An exposed phenylalanine juts from a helix of the target, a polymerase nucleotidyl transferase domain-containing protein from Thermoproteaceae. The site around it takes in the edge of a strand, a cluster of aspartates and a hydrophobic patch on another helix.

Target sequence: MVWEILAQRVREYPERFSKCLVSIIQRYGGQVTVVLFGSRASGRHSASSDFDVIIIVPQYGDYFEEAAEIKRLCRGVPLDAIIFARDELKIEGVVAKMLEDCVALYDGLSLNICKKKAQGEVNNKPPAARH

The starting design is a helical minibinder of 77 residues: SKKEKRKKAKEILEKRFGEELSPSDLEVIYFKVSKLFEKSPEEALKEYKKFKKLLRKILGDDYFEASSKLLKIILIN

All structures and changes in binding described here come from computation, with nothing measured experimentally. Each step is compared with the working design, the best one so far. Both chains have an F64, and the exposed one just described is the target's.

## Step 1: I12F and S68Y

Together, I12F and S68Y are predicted to impair binding severely. In the starting design, binder I12 rests against target F64, while S68 on helix 4 hydrogen-bonds to target Y63 and the backbone of A81. The variant cannot be placed reliably and is dropped. Tyrosine may be too large for the serine's niche, though the substitutions are not tested separately.

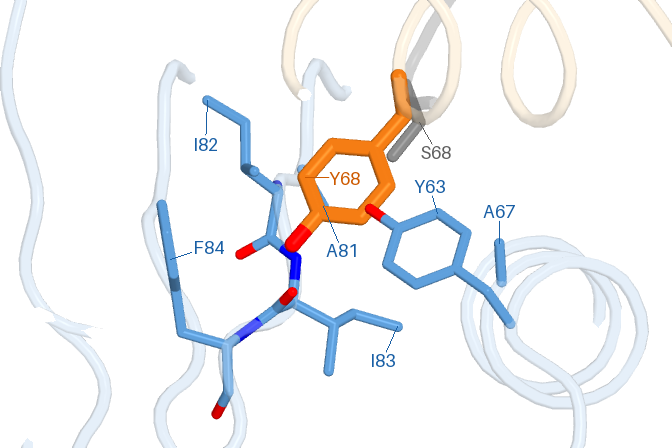
S68Y laid onto the earlier pose near target Y63 and A81, with the old side chain gray, the new one orange and target residues blue. In every panel, a dashed line is a polar contact in that particular model; only those that persist from model to model count as bonds in the text.

## Step 2: P41V and L75W

The modelled interaction gets much weaker with P41V and L75W. Binder P41 on helix 3 normally touches target V94, and L75 on helix 4 meets target V94 and M98. No dependable model of the new complex emerges, so crowding by tryptophan is only a guess. The starting design stays.

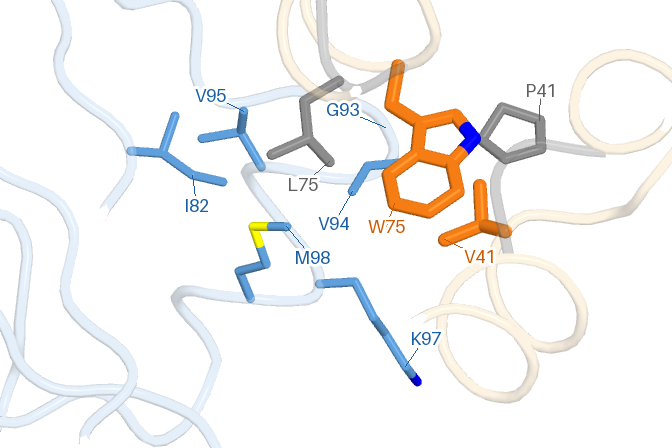
L75W and P41V with target I82, V94, V95, K97 and M98.

## Step 3: Y48R

Y48R is predicted to improve binding greatly. The tyrosine on helix 3 has no lasting contact with the target, whereas arginine forms salt bridges with target D52 and D80. Its long, positive side chain appears to suit this acidic cluster well enough to outweigh losses elsewhere, including the bridge from binder K49 to target D52. This variant becomes the working design.

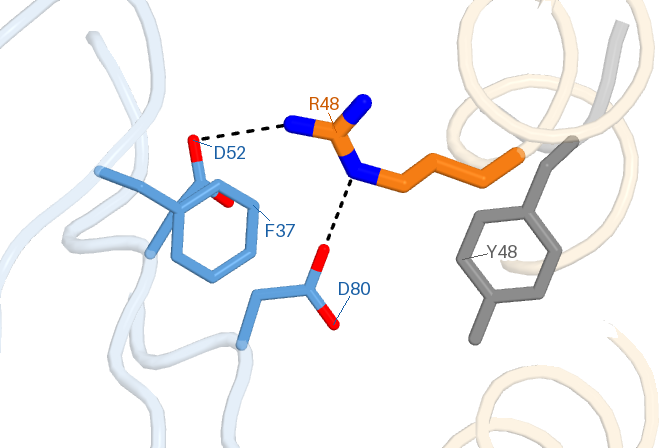
Y48R with target F37, D52 and D80.

## Step 4: F17Y and F37I

With F17Y and F37I, the modelled interaction gets stronger. Binder F17 on helix 1 lies against target F64, which the tyrosine only grazes, and position 37 on helix 2 has no stable target contact before or after. Binder K52 gains packing against target D80, while R48 loses its bridge to that aspartate and binder L71 leaves target I82. These contacts do not explain the gain, but both substitutions carry forward.

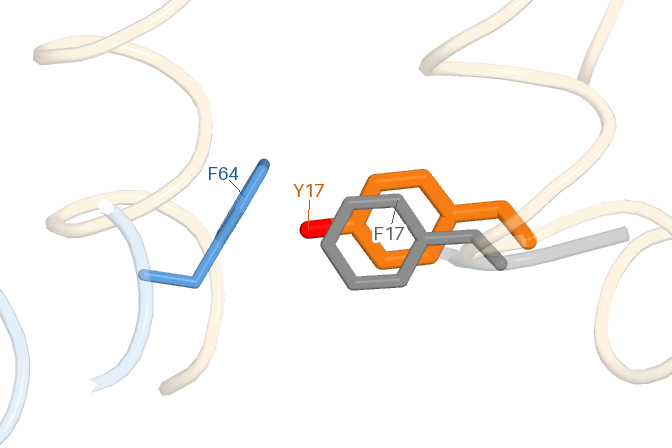
F17Y beside target F64.

## Step 5: L75V

L75V leaves predicted binding about the same. In the working design, binder L75 now only brushes target V94. Valine sits against target V94, V95 and M98, and binder P41 and L45 pick up target K97. The added contacts bring no clear benefit, so leucine stays for the next step.

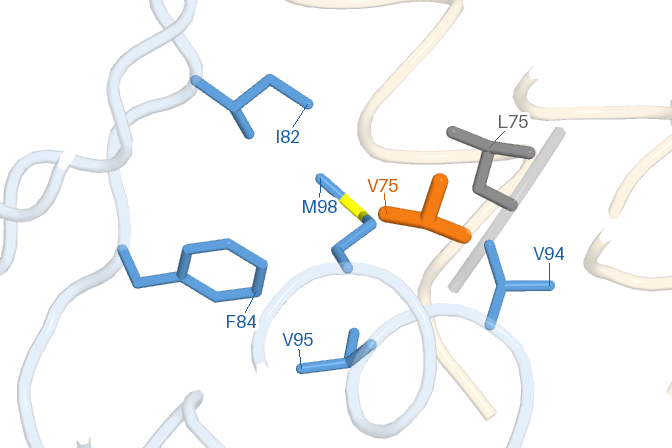
L75V among target I82, F84, V94, V95 and M98.

## Step 6: R48E and E65M

Combining R48E with E65M makes the modelled interaction far weaker. Binder R48 bridges to target D52, whereas glutamate puts a negative charge beside target D52 and D80. On helix 4, methionine keeps E65's packing against target F64, A67 and A68 but loses the contact and salt bridge with K71. Repulsion and lost charge pairing probably both contribute, and neither substitution is kept.

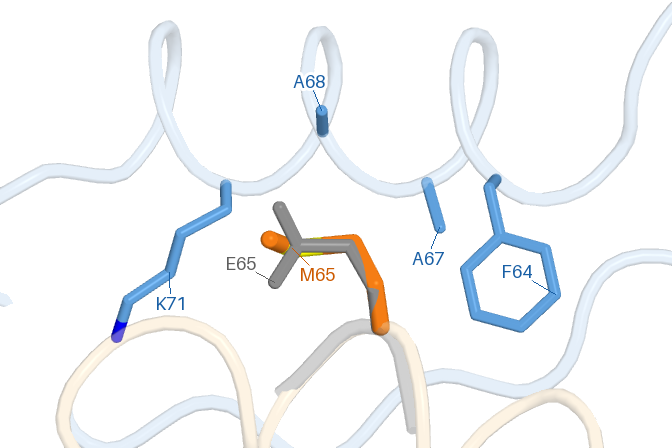
E65M with target F64, A67, A68 and K71.

## Step 7: A44I, K50E and L75V

A44I, K50E and L75V are together predicted to improve binding. On helix 3, isoleucine reaches target V94, where alanine made no consistent contact. Binder V75 settles against target V94 and M98, and binder P41 and L45 gain target K97. Binder position 50 has no regular target partner in either form. Since L75V alone changes little, better coverage of the hydrophobic patch by I44 is a plausible explanation, but its effect is not isolated. All three enter the working design.

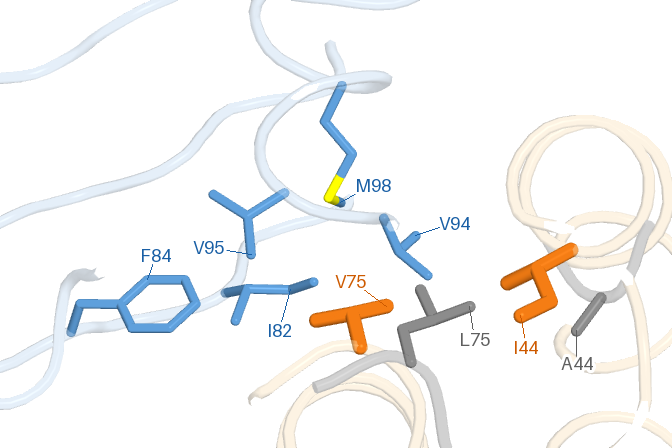
L75V and A44I with target I82, F84, V94, V95 and M98.

## Step 8: R48Q and S68Q

The modelled interaction weakens sharply under R48Q and S68Q, and the variant has no trustworthy placement. Glutamine lacks the charge that binder R48 offers target D52. At binder position 68, it may be too long to reproduce serine's hydrogen bonds to target Y63 and A81. The pair is discarded.

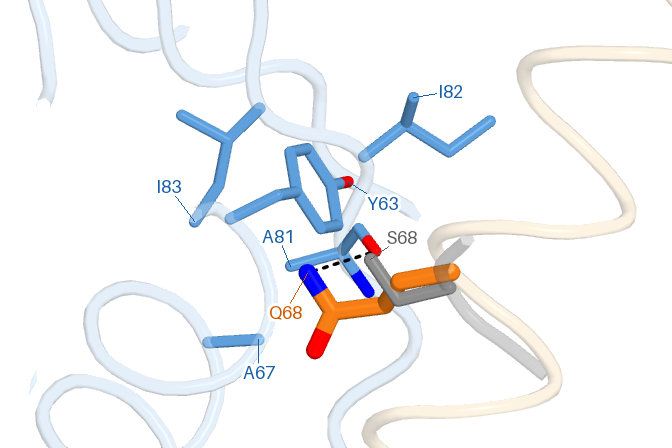
S68Q with target Y63, A67, A81, I82 and I83.

## Step 9: E65W and V75L

E65W with V75L is predicted to impair binding heavily. Binder E65 lies across target F64, A67 and A68 and pairs with K71, but tryptophan retains only the contact with target F64. Leucine meets target V94 and M98 just as valine does. Given how alike those two are in step 5, the tryptophan is the likelier cause. The working design is unchanged.

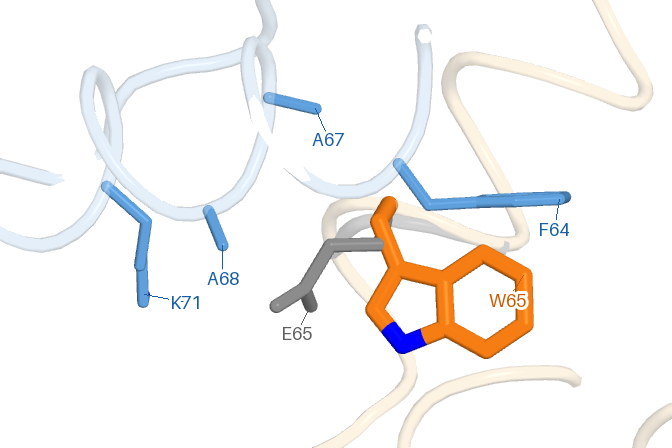
E65W with target F64, A67, A68 and K71.

## Step 10: I44S and L45R

I44S and L45R yield a much weaker modelled interaction. Serine gives up the isoleucine's contact with target V94, and arginine trades the leucine's packing against target K97 and M98 for a glancing touch on S39. Binder R48 and K49 also lose their salt bridges to the target aspartates. This suggests that the hydrophobic pair helps hold helix 3 in position, and I44 and L45 remain.

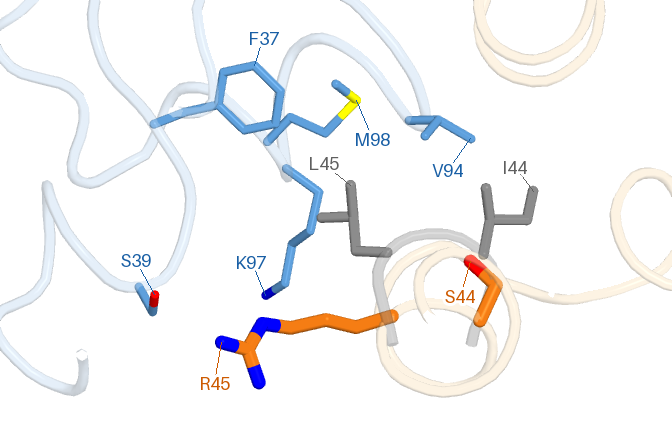
L45R and I44S with target F37, S39, V94, K97 and M98.

## Step 11: F64D and K69A

F64D and K69A, both on helix 4, are predicted to impair binding. Binder F64 nestles among target A67, K71 and L79. Aspartate keeps only K71, forming a salt bridge with it as binder E65 loses its own. Alanine still touches target Y63 and F64, as the lysine does. The new charge pair seems a poor exchange for aromatic packing, and the variant is set aside.

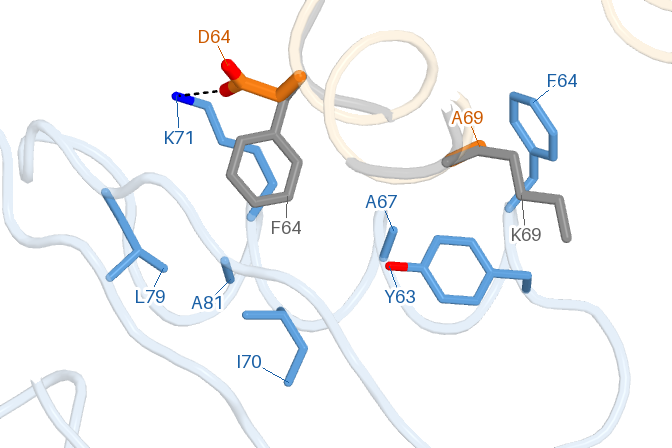
F64D and K69A with target Y63, F64, A67, K71 and L79.

## Step 12: F64D, K69A and I76S

With F64D, K69A and I76S, the modelled interaction is weaker than the working design's. Binder D64 touches target K71, this time without a salt bridge, and A69 keeps target Y63 and F64. In the binder's terminal loop, serine scarcely reaches target F84, against which I76 rests. Lost hydrophobic contact is a likely cause, though the share of I76S is unclear. None is retained.

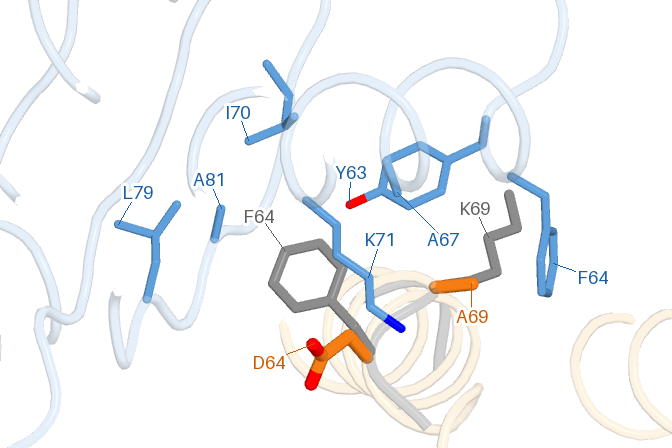
F64D and K69A in this variant, with target Y63, F64, A67, K71 and L79.

## Step 13: K72G

K72G alone is predicted to impair binding drastically. This helix 4 lysine runs along target Y63, I82 and F84, hydrogen-bonds to Y60 and the backbone of I83, and forms a salt bridge with E88. Glycine leaves only a faint contact with target I82. Lysine appears to fit because it offers a hydrocarbon stem to the nonpolar residues and a charged tip to the polar groups. K72 stays.

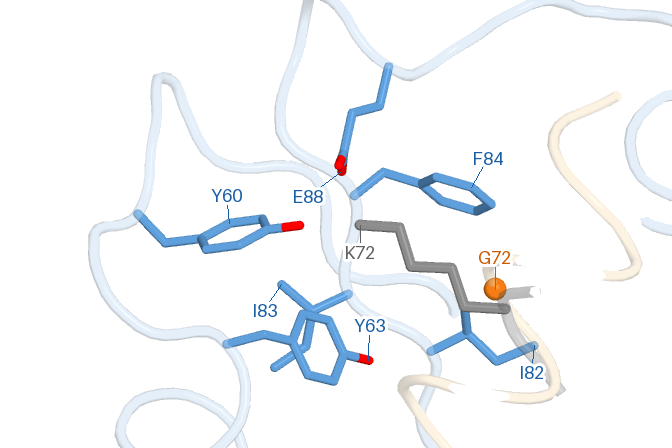
K72G with target Y60, Y63, I82, I83, F84 and E88.

## Step 14: K69M

The modelled interaction is essentially unchanged by K69M. Methionine lies against target Y63 and F64 just as lysine does, which suggests that this position uses the side chain's nonpolar part more than its charge. The working design keeps K69.

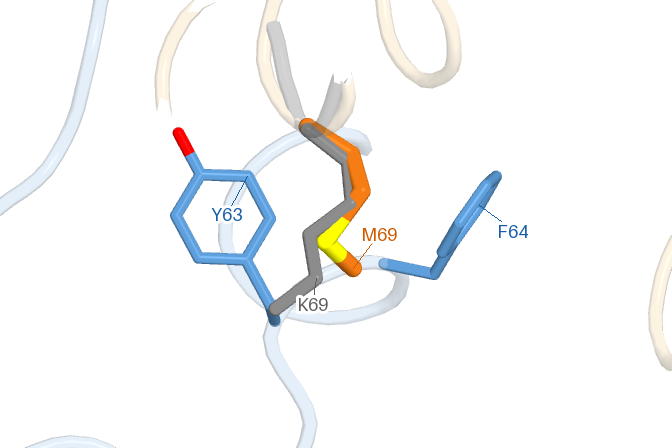
K69M beside target Y63 and F64.

## Step 15: I12M and N77Y

I12M plus N77Y is predicted to impair binding. Methionine preserves the isoleucine's contact with target F64. The binder's terminal N77 touches target E92 and hydrogen-bonds to its backbone, whereas tyrosine merely skims target E88. Binder K49 also loses its bridges to target D50 and D52. These polar losses may account for the decline, and both substitutions are left out.

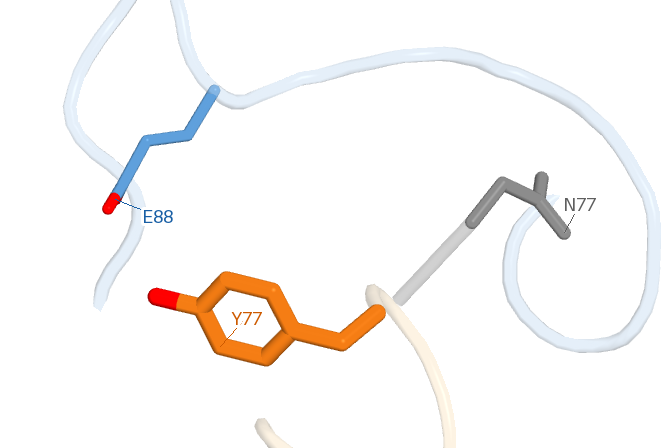
N77Y near target E88, with the old binder laid onto the new pose.

## Step 16: F64H and E65G

After F64H and E65G, the modelled interaction is far weaker. Histidine holds on to target K71 but loses A67 and L79. Glycine gives up the glutamate's salt bridge to target K71 and nearly all its packing. This end of helix 4 probably loses much of its grip on the target helix, and the variant is not adopted.

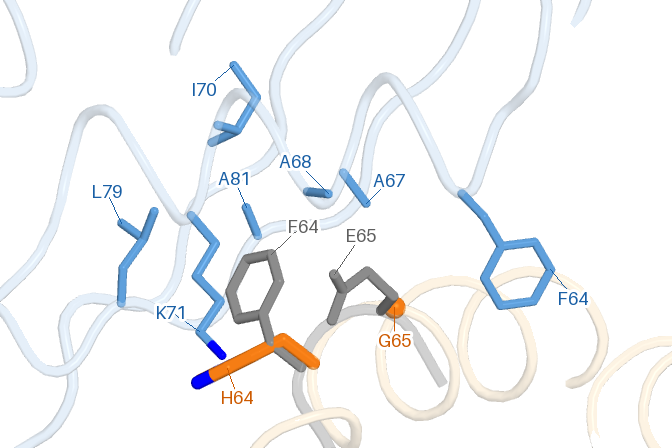
F64H and E65G with target F64, A67, A68, K71 and L79.

## Step 17: F64E, S68Y and K72R

F64E, S68Y and K72R are predicted to impair binding by a wide margin. The original residues provide packing near target L79, hydrogen bonds to target Y63 and A81, and the network around target Y60 and E88, respectively. Without a reliable structure for the variant, the cause cannot be assigned, although the result again fits a lack of room at binder position 68. The working design stands.

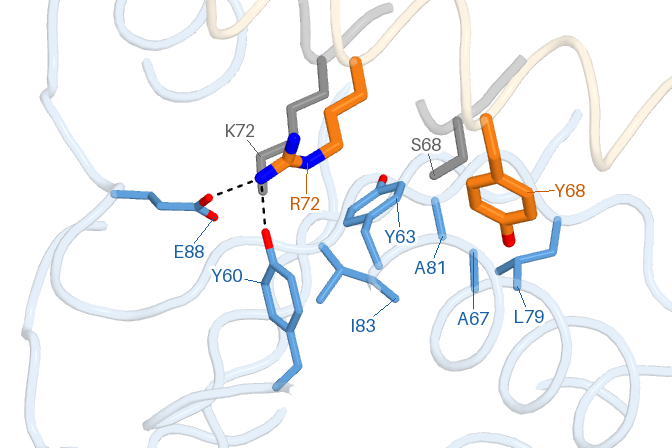
K72R and S68Y with target Y60, Y63, A81, I83 and E88.

## The final design

The best design overall comes from step 7: SKKEKRKKAKEILEKRYGEELSPSDLEVIYFKVSKLIEKSPEEILKERKEFKKLLRKILGDDYFEASSKLLKIIVIN

It carries F17Y, F37I, A44I, Y48R, K50E and L75V. It is predicted to bind far better than the start, and its interface is modelled with confidence.

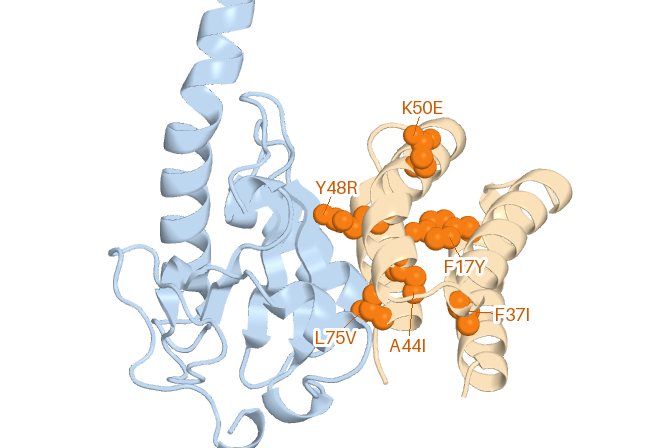
The whole final complex, with the target pale blue, the binder pale orange and side chains that differ from the start as orange spheres.

## What this target wants

The predictions favor positive side chains on helix 3, where binder R48, K49 and K52 face the target cluster of D50, D52 and D80. They also favor lysine at binder position 72, reaching past target Y63 and F84 to Y60 and E88. R48 and K72 have the clearest support, since a lone substitution at each position has a large predicted effect.

Evidence elsewhere comes mostly from combined substitutions. On helix 4, the predictions favor phenylalanine at 64 against target A67 and L79, glutamate at 65 paired with target K71, and a small hydrogen-bonding residue at 68. Modest nonpolar side chains at binder positions 41, 44, 45 and 75 suit the patch around target V94 and M98, while binder I76 covers target F84 and N77 reaches the backbone of target E92. Binder position 69 accepts lysine or methionine, and 75 accepts leucine or valine.

The variants with weaker predicted binding suggest what to avoid in the binder: negative charge facing the aspartates, bulk at 68, tryptophan at 65 or 75, polar replacements at 44, 45 or 64, and glycine at 65 or 72.